How an O-methyltransferase surface responds to changes in a small helical binder

Picture an asparagine in the middle of a strand that is otherwise almost entirely greasy: a polar side chain with isoleucine and leucine on either side. That residue gives this site its character, because a binder lying here has to satisfy one polar group while covering oily neighbors. The target is an O-methyltransferase from Bacteroidota, and the stretch shown may be only one domain of it.

Target sequence: MYFSNHDLEEYLKNHTTPVDDVLEELTRKTHLTTYNPRMLSGPIQGKFIEMLCHMIKPQRVLEIGTFTGYSTICMARAIPENAMIDTIEVNDELEDTIVEFFKKANVSQKINLIVGNALEIVDTLSHTYDLVFIDGEKSEYPQYLNAVLHKLNTGGFIIADNVLWNGKVFNPSNNDAQTNAIRQFNRMIQEDEKLENVLLPFRDGMMLIRKIY

Starting binder, 92 residues: GKRGKPKRSSKVKLAFAMIRVILRDLVREGDPSSEESKEFIKKLKEYIKKIVDNPENFQSDEARELLKKLLESDDNVSLEELKKLLEVVLEE

The predicted pose of the binder on its target:
């Protein structure tokens, strides 16, 4: 389990390629304008997602939970030139910020932003995906998994954020709906013989999943 | 002329998003006469029908008129027409 102290965080930041002015500005705007700034992917997580995109080279990406678009920009900059991202955000109050920063980052041409409920939208999408990023409503994670598995190409990957849920998933006294949904999500993945997975102790936990067949 | 961004219902916002997705797919495919593209064009027309009759859904009269023309066309849509349509719809 990683320490979340200032010295560790500073050392990691100093040994990770720095983010650019656009992502720094987005971070500042997110802290000033949203109720939940913790929902923003940090610069280390964003760079990790970039690295995964460089290795996987996905032609089509599905993202559930755009938030302010930070991870979306990271992915858009890293995926192949002709690749596309379909990203779904339920909160229409974020749309102007998302669109603004896609333009500032010069990635608008690689991203289809869809405002609405992911569980209603995913089945209407005609594409299959090489990479799925799950960062939506935590109580819906099991349903997101079920919805995306038949959209995911064989050999494709899912990344799910917040799968440790501040450690609540392994604390028996936590029985709230979100904690139980994440436990169910983690168990569904572990027990599915068509999937290969690793749970990384990365910030609030990141599950990396590969569809075998 | 363009007006300011209209206030759109959730159904209208979804329709515009899906129109953008499908138009990008059609332009990237590059062959509007293929059987796959014809199926995409059918789906595209379904979404256009949800928005085109109300001018208040649109910032641009040009965008509405071009979508209306596509809805009324047969299967002989050119790639250049699709590229132009994508261009105007991205401004919406």
């Amino acid at each position: 389990m990683y320490f979340s102290n200032h010295d560790l965080e500073e050392y990691l930041k100093n040994h990770t390629t720095p983010v650019d002015d656009v992502l720094e500005e987005l971070t500042r705007k997110t802290h000033l304008t949203t109720y939940n700034p913790r929902m923003l992917s940090g610069p280390i997580q964003g760079k990790f997602i970039e690295m995964l995109c460089h290795m996987i080279k996905p032609q089509r990406v599905l993202e559930i939970g755009t938030f302010t678009g930070y991870s979306t920009i990271c992915m858009a900059r890293a995926i192949p030139e002709n690749a596309m991202i379909d990203t779904i955000e339920v909160n229409d109050e974020l749309e102007d910020t998302i669109v603004e920063f896609f333009k500032k980052a010069n990635v608008s041409q690689k991203i289809n932003l869809i405002v609405g409920n992911a569980l209603e939208i995913v089945d209407t999408l005609s594409h299959t995906y090489d990479l799925v990023f799950i960062d939506g409503e935590k109580s819906e994670y099991p349903q997101y998994l079920n919805a995306v598995l038949h959209k995911l190409n064989t050999g494709g990957f899912i990344i799910a954020d917040n799968v440790l849920w501040n450690g609540k998933v392994f604390n028996p006294s936590n029985n709230d709906a979100q904690t139980n949904a994440i436990r169910q999500f983690n168990r569904m993945i572990q027990e599915d013989e068509k999937l290969e997975n690793v749970l990384l102790p990365f910030r609030d936990g990141m599950m990396l999943i590969r569809k075998i067949y | 002329g363009k007006r300011g961004k209209p206030k759109r219902s959730s159904k209208v916002k979804l329709a515009f998003a899906m129109i953008r997705v499908i138009l990008r797919d059609l332009v990237r495919e590059g062959d509007p006469s293929s059987e796959e593209s014809k199926e995409f064009i059918k789906k595209l027309k379904e979404y256009i029908k949800k928005i085109v009759d109300n001018p208040e859904n649109f910032q641009s009269d040009e965008a509405r008129e071009l979508l209306k023309k596509l809805l009324e066309s047969d299967d002989n849509v050119s790639l250049e027409e699709l590229k132009k349509l994508l261009e105007v719809v991205l401004e919406e």

The asparagine is the target's Asn112, in the strand running from Ile111 to Val115. Around it lie an acidic helix with Asp92 and Glu95, a greasy patch with Ile121, Thr124 and Leu125, and a far edge with Arg60, Asn82 and Met84. The binder covers all this mostly with its first helix. Nothing here was tested at the bench: the structures are computed, and so is every effect on binding.

Say we engineered p.Met18Leu/Arg20His/Arg24Gln into the binder. Gain, loss, or no real change in predicted binding? All three mutations sit on helix 1. In the parent, Met18 packs against the target's Leu125 and Arg20 grazes Leu113. Arg24 lies over Met84 and Gln109, and hydrogen-bonds to Asn112 and to the backbone of Ser108 and Ile111.
Result: a predicted loss, so the parent stays. The model gives no reliable placement for the variant, so its new contacts can't be read. One likely factor is Gln24, which is shorter than arginine and uncharged, though three mutations share the loss.

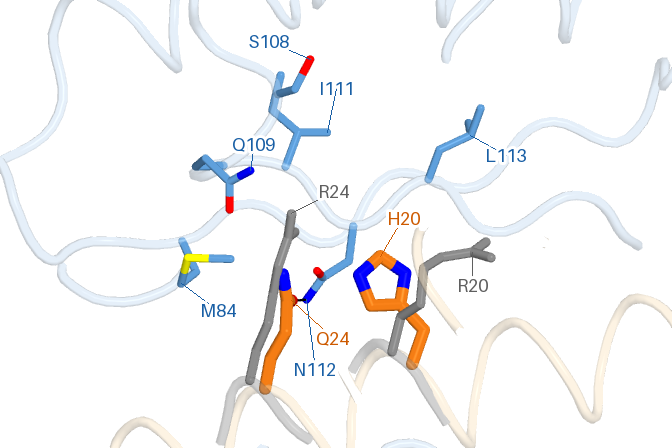
Close-up of p.Arg24Gln and p.Arg20His, old side chains gray, new ones orange, with target residues including Met84, Ile111, Asn112 and Leu113 in blue. These views use one predicted model apiece and draw its polar contacts as dashes; the text follows the consensus of the predictions, so the two can differ.

Please excuse the basic question, but what does p.Asp25Glu/Arg28Met/Phe40Ala do to predicted affinity for the target? On helix 1, Asp25 forms a salt bridge with the target's Arg60 and a hydrogen bond with His127, while Arg28 hydrogen-bonds to the backbone of Asn82 and covers Met84. On helix 2, Phe40 only brushes Ser126.
Result: it is expected to reduce it, and the parent is kept. Again the modelled interface is too uncertain to interpret. Methionine at 28 can't replace arginine's hydrogen bond, which may be part of the cost.

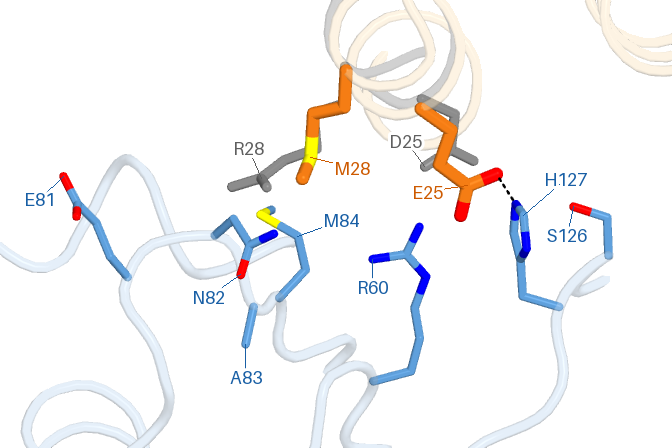
Close-up of p.Arg28Met and p.Asp25Glu, with target residues including Arg60, Asn82, Met84 and His127.

Is the p.Lys5Leu/Leu14Val variant worse at predicted binding than the parent? Lys5, in the loop before helix 1, pairs with the target's Asp96. Leu14, on helix 1, rests against Ile121.
Result: yes, worse by prediction, and the parent carries on. No trustworthy pose comes back. Leucine at 5 has no charge to offer an aspartate, a plausible reason, but the pair isn't separated here.

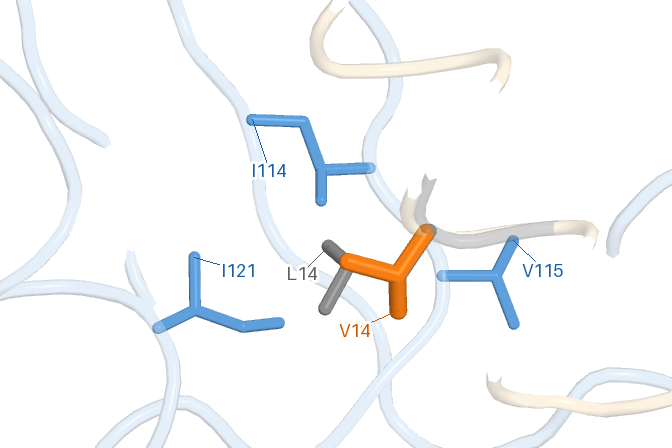
Close-up of p.Leu14Val, laid onto the earlier design's pose, near the target's Ile114, Val115 and Ile121.

Classify the p.Lys13Arg/Asp25Ser variant as affinity-enhancing, affinity-reducing, or neutral toward the target, as modelled. Lys13 on helix 1 makes a salt bridge with the target's Asp92. Asp25, further along, holds Arg60 and His127.
Result: affinity-reducing, by prediction; the parent remains. The new contacts can't be stated with confidence. Arginine keeps the positive charge at 13, whereas serine can't form a salt bridge with Arg60, so position 25 is the likelier source of trouble.

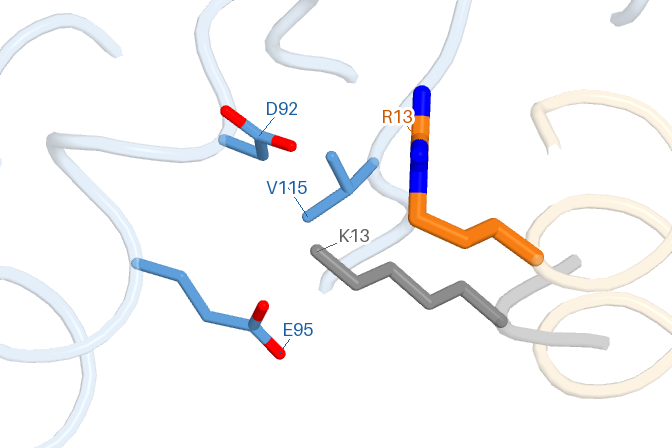
Close-up of p.Lys13Arg beside the target's Asp92, Glu95 and Val115.

Would the p.Leu14Val/Ala17Gly variant be a stronger or a weaker candidate for binding the target? Both positions face the target from helix 1: Leu14 against Ile121, Ala17 against Ile114.
Result: stronger, it seems, and by a large predicted margin. This variant becomes the new parent. Val14 still covers Ile121, and Gly17 now only skims Leu113 and Ile114. Elsewhere, Lys13 gains contact with Val115, and Lys43 on helix 2 gains a hydrogen bond to Ser126. Perhaps the two smaller residues let the helix settle better against the strand; which one matters more is unknown.

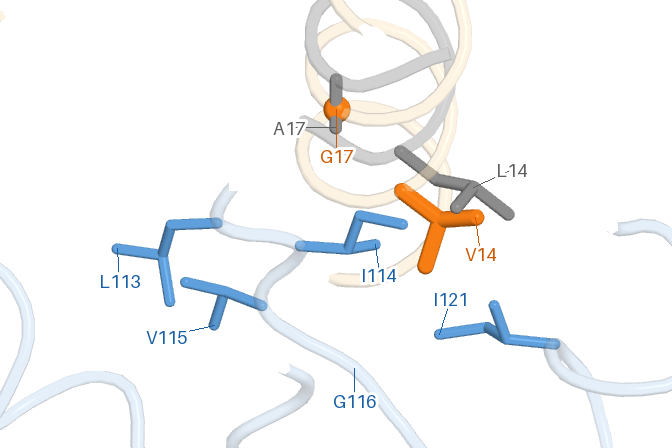
Close-up of p.Leu14Val and p.Ala17Gly, with target residues including Leu113, Ile114 and Ile121.

With respect to the target, does the p.Glu29Gly/Glu35Pro/Tyr47Phe variant bind more tightly than the parent, as predicted? Glu29, at the end of helix 1, and Glu35, on helix 2, have no lasting contact with the target. Tyr47, also on helix 2, lightly meets Thr124.
Result: no, predicted binding is essentially unchanged, and the parent stays. Phe47 meets Thr124 just as lightly, and the other two still touch nothing. Mutations this far from the main contacts plausibly have little to disturb.

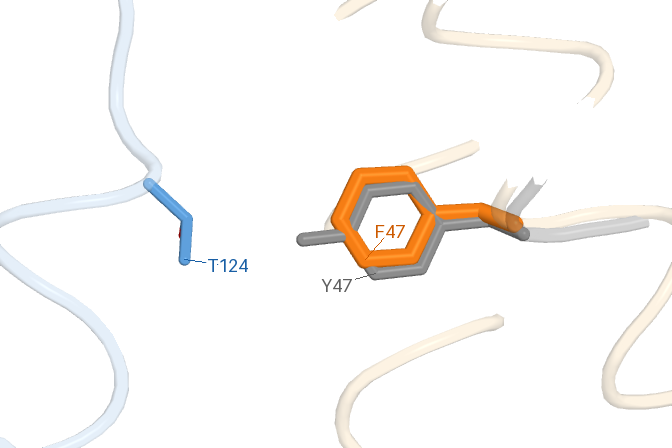
Close-up of p.Tyr47Phe next to the target's Thr124.

Say we engineered p.Val14Phe/Arg20Lys/Arg24Lys into the binder. Gain, loss, or no real change in predicted binding? Val14 covers the target's Ile121. Arg20 now hydrogen-bonds to the backbone of Leu113, and Arg24 keeps its bonds around Asn112.
Result: a large predicted loss; the parent is retained. The model can't place this variant dependably. Phenylalanine is much bulkier than valine and may not fit where a small residue sat, but the two arginine replacements could be just as responsible.

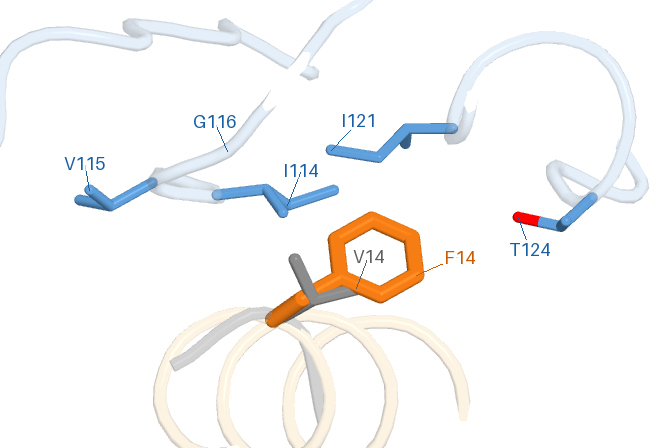
Close-up of p.Val14Phe, laid onto the earlier design's pose, near target residues including Val115, Ile121 and Thr124.

Please excuse another basic question, but what does p.Val14Gln/Met18Ile/Arg24Met do to predicted affinity for the target? The parent has Val14 on Ile121, Met18 on Leu125, and Arg24 bonded to Asn112 and to the strand's backbone.
Result: it is predicted to reduce it sharply, so the parent stays. This time the contacts are readable. Gln14 reaches Gly116, Ile121, Asn117 and Glu120, and Ile18 covers Ile121 and Thr124. Met24, however, merely grazes Met84 and Asn112, and the Lys5 salt bridge disappears. More contacts, yet a poorer prediction: the likely reason is that methionine can't make arginine's hydrogen bonds.

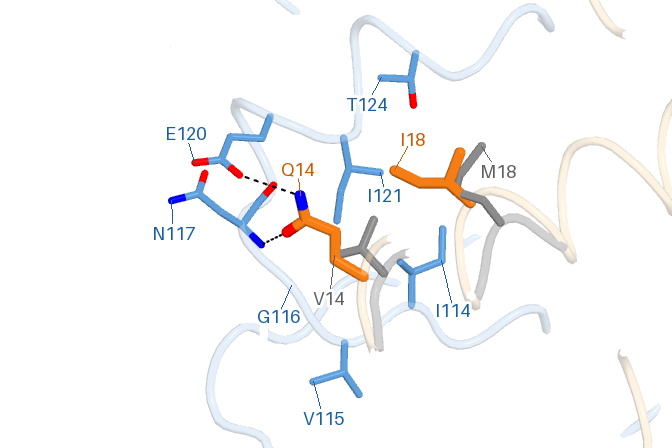
Close-up of p.Val14Gln and p.Met18Ile, with target residues including Gly116, Asn117, Glu120 and Ile121.

Is the p.Asp75Gly/Val88Ala variant worse at predicted binding than the parent? Asp75 is in a loop and Val88 on helix 4, and neither has a steady contact with the target.
Result: no, they're comparable by prediction, and the parent is unchanged. Gly75 and Ala88 touch nothing either, which probably explains the indifference.

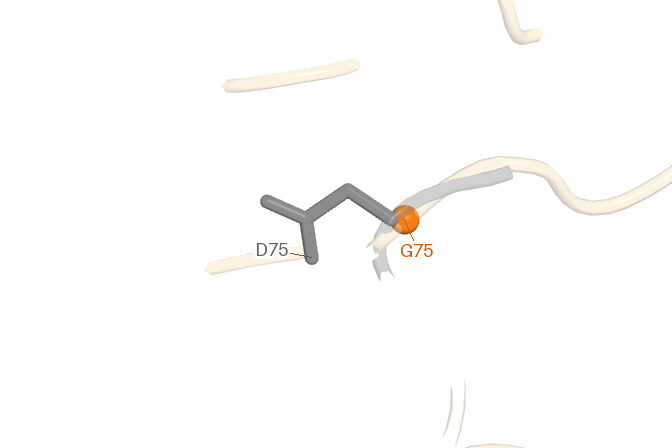
Close-up of p.Asp75Gly, with no target residue near enough to be drawn.

Classify the p.Lys5Arg/Arg20Asn variant as affinity-enhancing, affinity-reducing, or neutral toward the target, as modelled. Lys5 pairs with the target's Asp96, and Arg20 hydrogen-bonds to the backbone of Leu113.
Result: affinity-reducing, by prediction; the parent holds. Arg5 pairs with both Glu95 and Asp96, so charge is not lost there. Asn20 just grazes Asn112, and the bond to Leu113 is gone. Asparagine's shorter reach may contribute, but these contacts don't settle the matter.

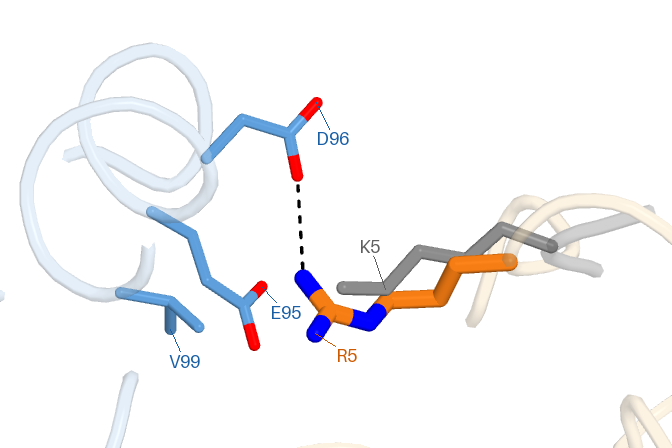
Close-up of p.Lys5Arg near the target's Glu95, Asp96 and Val99.

Would the p.Lys13His/Phe40Leu/Leu85Ile variant be a stronger or a weaker candidate for binding the target? Lys13 makes salt bridges with Asp92 and Glu95 and lies along Val115. Phe40 packs against Ser126. Leu85, on helix 4, is away from the target.
Result: stronger, it seems, by a clear predicted step, and this variant becomes the parent. His13 hydrogen-bonds to Asp92 and still covers Val115. Leu40 and Ile85 have no steady contact. Arg20 loses its bond to Leu113, and Lys43 its bond to Ser126. On a simple count of contacts this should not help, so the contacts don't explain the gain.

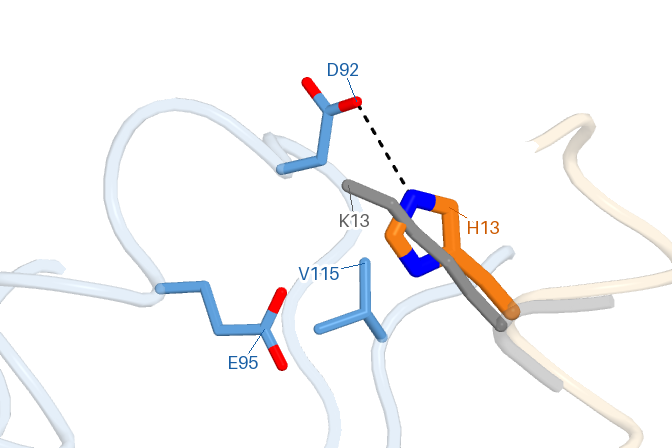
Close-up of p.Lys13His beside the target's Asp92, Glu95 and Val115.

With respect to the target, does the p.Arg24Lys/Arg28Asp/Leu70Phe variant bind more tightly than the parent, as predicted? Arg24 covers Met84 and bonds to Asn112 and the backbone of Ile111. Arg28 covers Met84 too and bonds to the backbone of Asn82. Leu70, on helix 3, touches nothing.
Result: no; predicted binding is far weaker, and the parent stays. No firm pose emerges. Aspartate at 28 is shorter and reverses the charge, a likely handicap, though Lys24 may share in it.

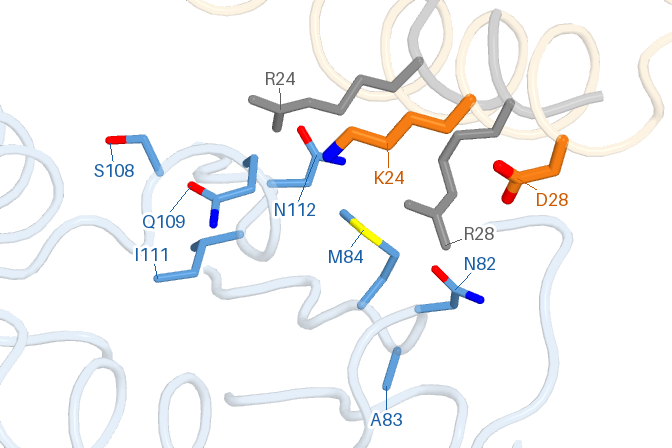
Close-up of p.Arg24Lys and p.Arg28Asp, with target residues including Asn82, Met84, Ile111 and Asn112.

Say we engineered p.Lys5Arg/Val21Ile/Arg24Glu into the binder. Gain, loss, or no real change in predicted binding? Lys5 now pairs with Glu95, Val21 packs between Asn112 and Ile114, and Arg24 holds Asn112 and Ile111.
Result: a large predicted loss, and the parent is kept. The modelled arrangement is too doubtful to describe. Glutamate at 24 swaps a positive charge for a negative one, the most drastic change of the three and a reasonable suspect.

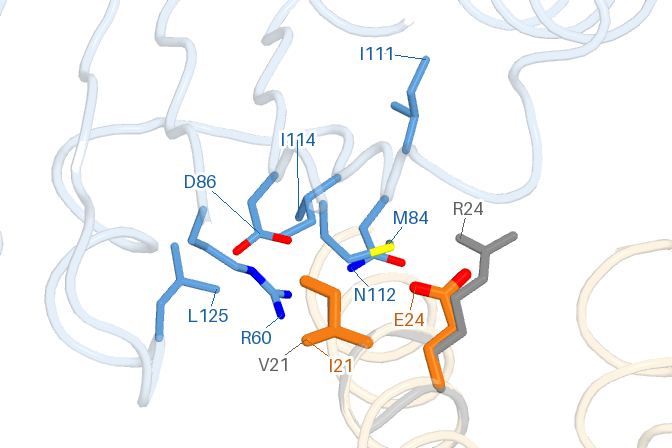
Close-up of p.Arg24Glu and p.Val21Ile, laid onto the earlier design's pose, with target residues including Met84, Ile111, Asn112 and Ile114.

Please excuse one more basic question: what does p.Lys5Asn/Val14Met do to predicted affinity for the target? Lys5 pairs with Glu95, and Val14 covers Ile121.
Result: it is predicted to reduce it greatly; the parent remains. Asn5 makes no steady contact, while Met14 covers Ile121 and adds Thr124. The uncharged asparagine gives up the salt bridge, the one visible loss, though the longer side chain at 14 can't be cleared.

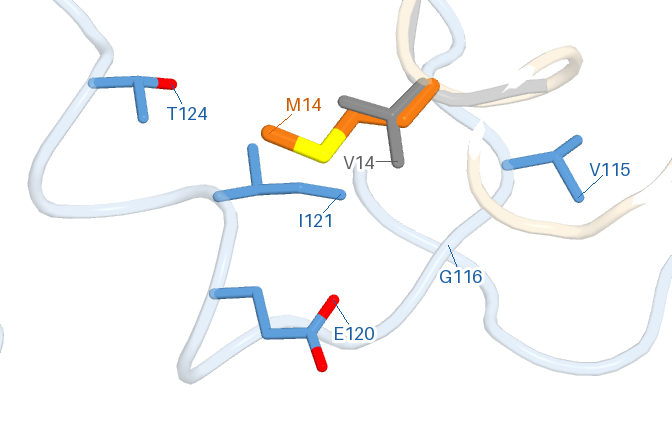
Close-up of p.Val14Met, with target residues including Glu120, Ile121 and Thr124.

Is the p.Gly17Ala/Arg24Lys/Lys43Asp variant worse at predicted binding than the parent? Gly17 skims Leu113 and Ile114, Arg24 holds Asn112 and Ile111, and Lys43 hydrogen-bonds to the backbone of Thr124.
Result: yes, far worse by prediction, so the parent stands. The model offers no dependable contacts. Lys43Asp reverses a charge beside Thr124, which may hurt, but all three positions touch the target and none is tested alone.

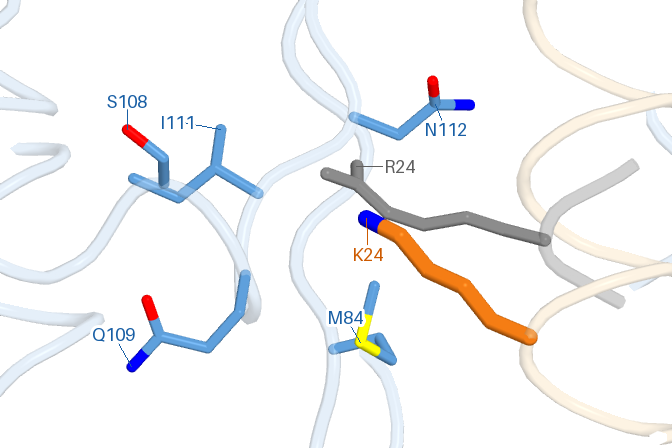
Close-up of p.Arg24Lys, with target residues including Met84, Gln109, Ile111 and Asn112.

The best design overall is therefore the parent from the Lys13His round. It differs from the start by p.Lys13His/Leu14Val/Ala17Gly/Phe40Leu/Leu85Ile and is predicted to be far better than it.

Final binder: GKRGKPKRSSKVHVAFGMIRVILRDLVREGDPSSEESKELIKKLKEYIKKIVDNPENFQSDEARELLKKLLESDDNVSLEELKKILEVVLEE

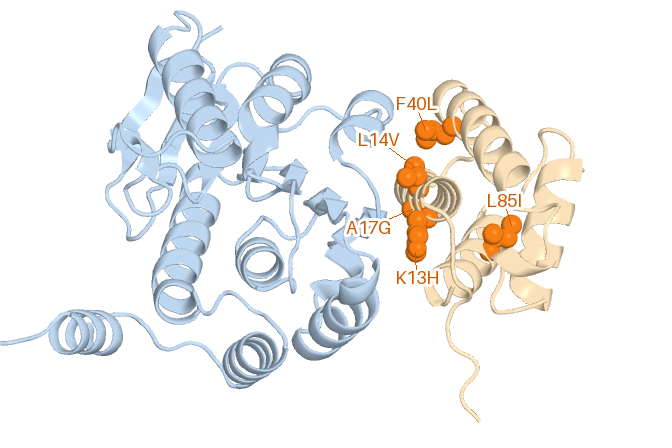
The whole final complex, target in pale blue and binder in pale orange, with side chains that differ from the start as orange spheres.

What does this target want from a binder? The predictions favor a first helix that carries most of the interface. At 24 they favor arginine, which reaches Asn112, the strand's backbone and Met84 together; glutamine, lysine, methionine and glutamate all appear in losing variants, though always in company. Arginine at 28 and aspartate at 25, facing Asn82 and Arg60, look worth keeping for the same reason, with the same doubt.

At 14, against Ile121, a small greasy valine is favored alongside glycine at 17. Valine also appears in one losing pair, and phenylalanine, glutamine and methionine only in poor combinations. At 5, a positive charge suits the acidic helix, but arginine there has not rescued its partners. At 13, histidine belongs to the best design, for reasons the contacts leave open.

What to avoid, then, is trading away the charged and hydrogen-bonding groups at the strand's edge, or adding bulk at 14 merely to collect contacts. Positions far from the target, such as 75 and 88, look tolerant of the mutations tried.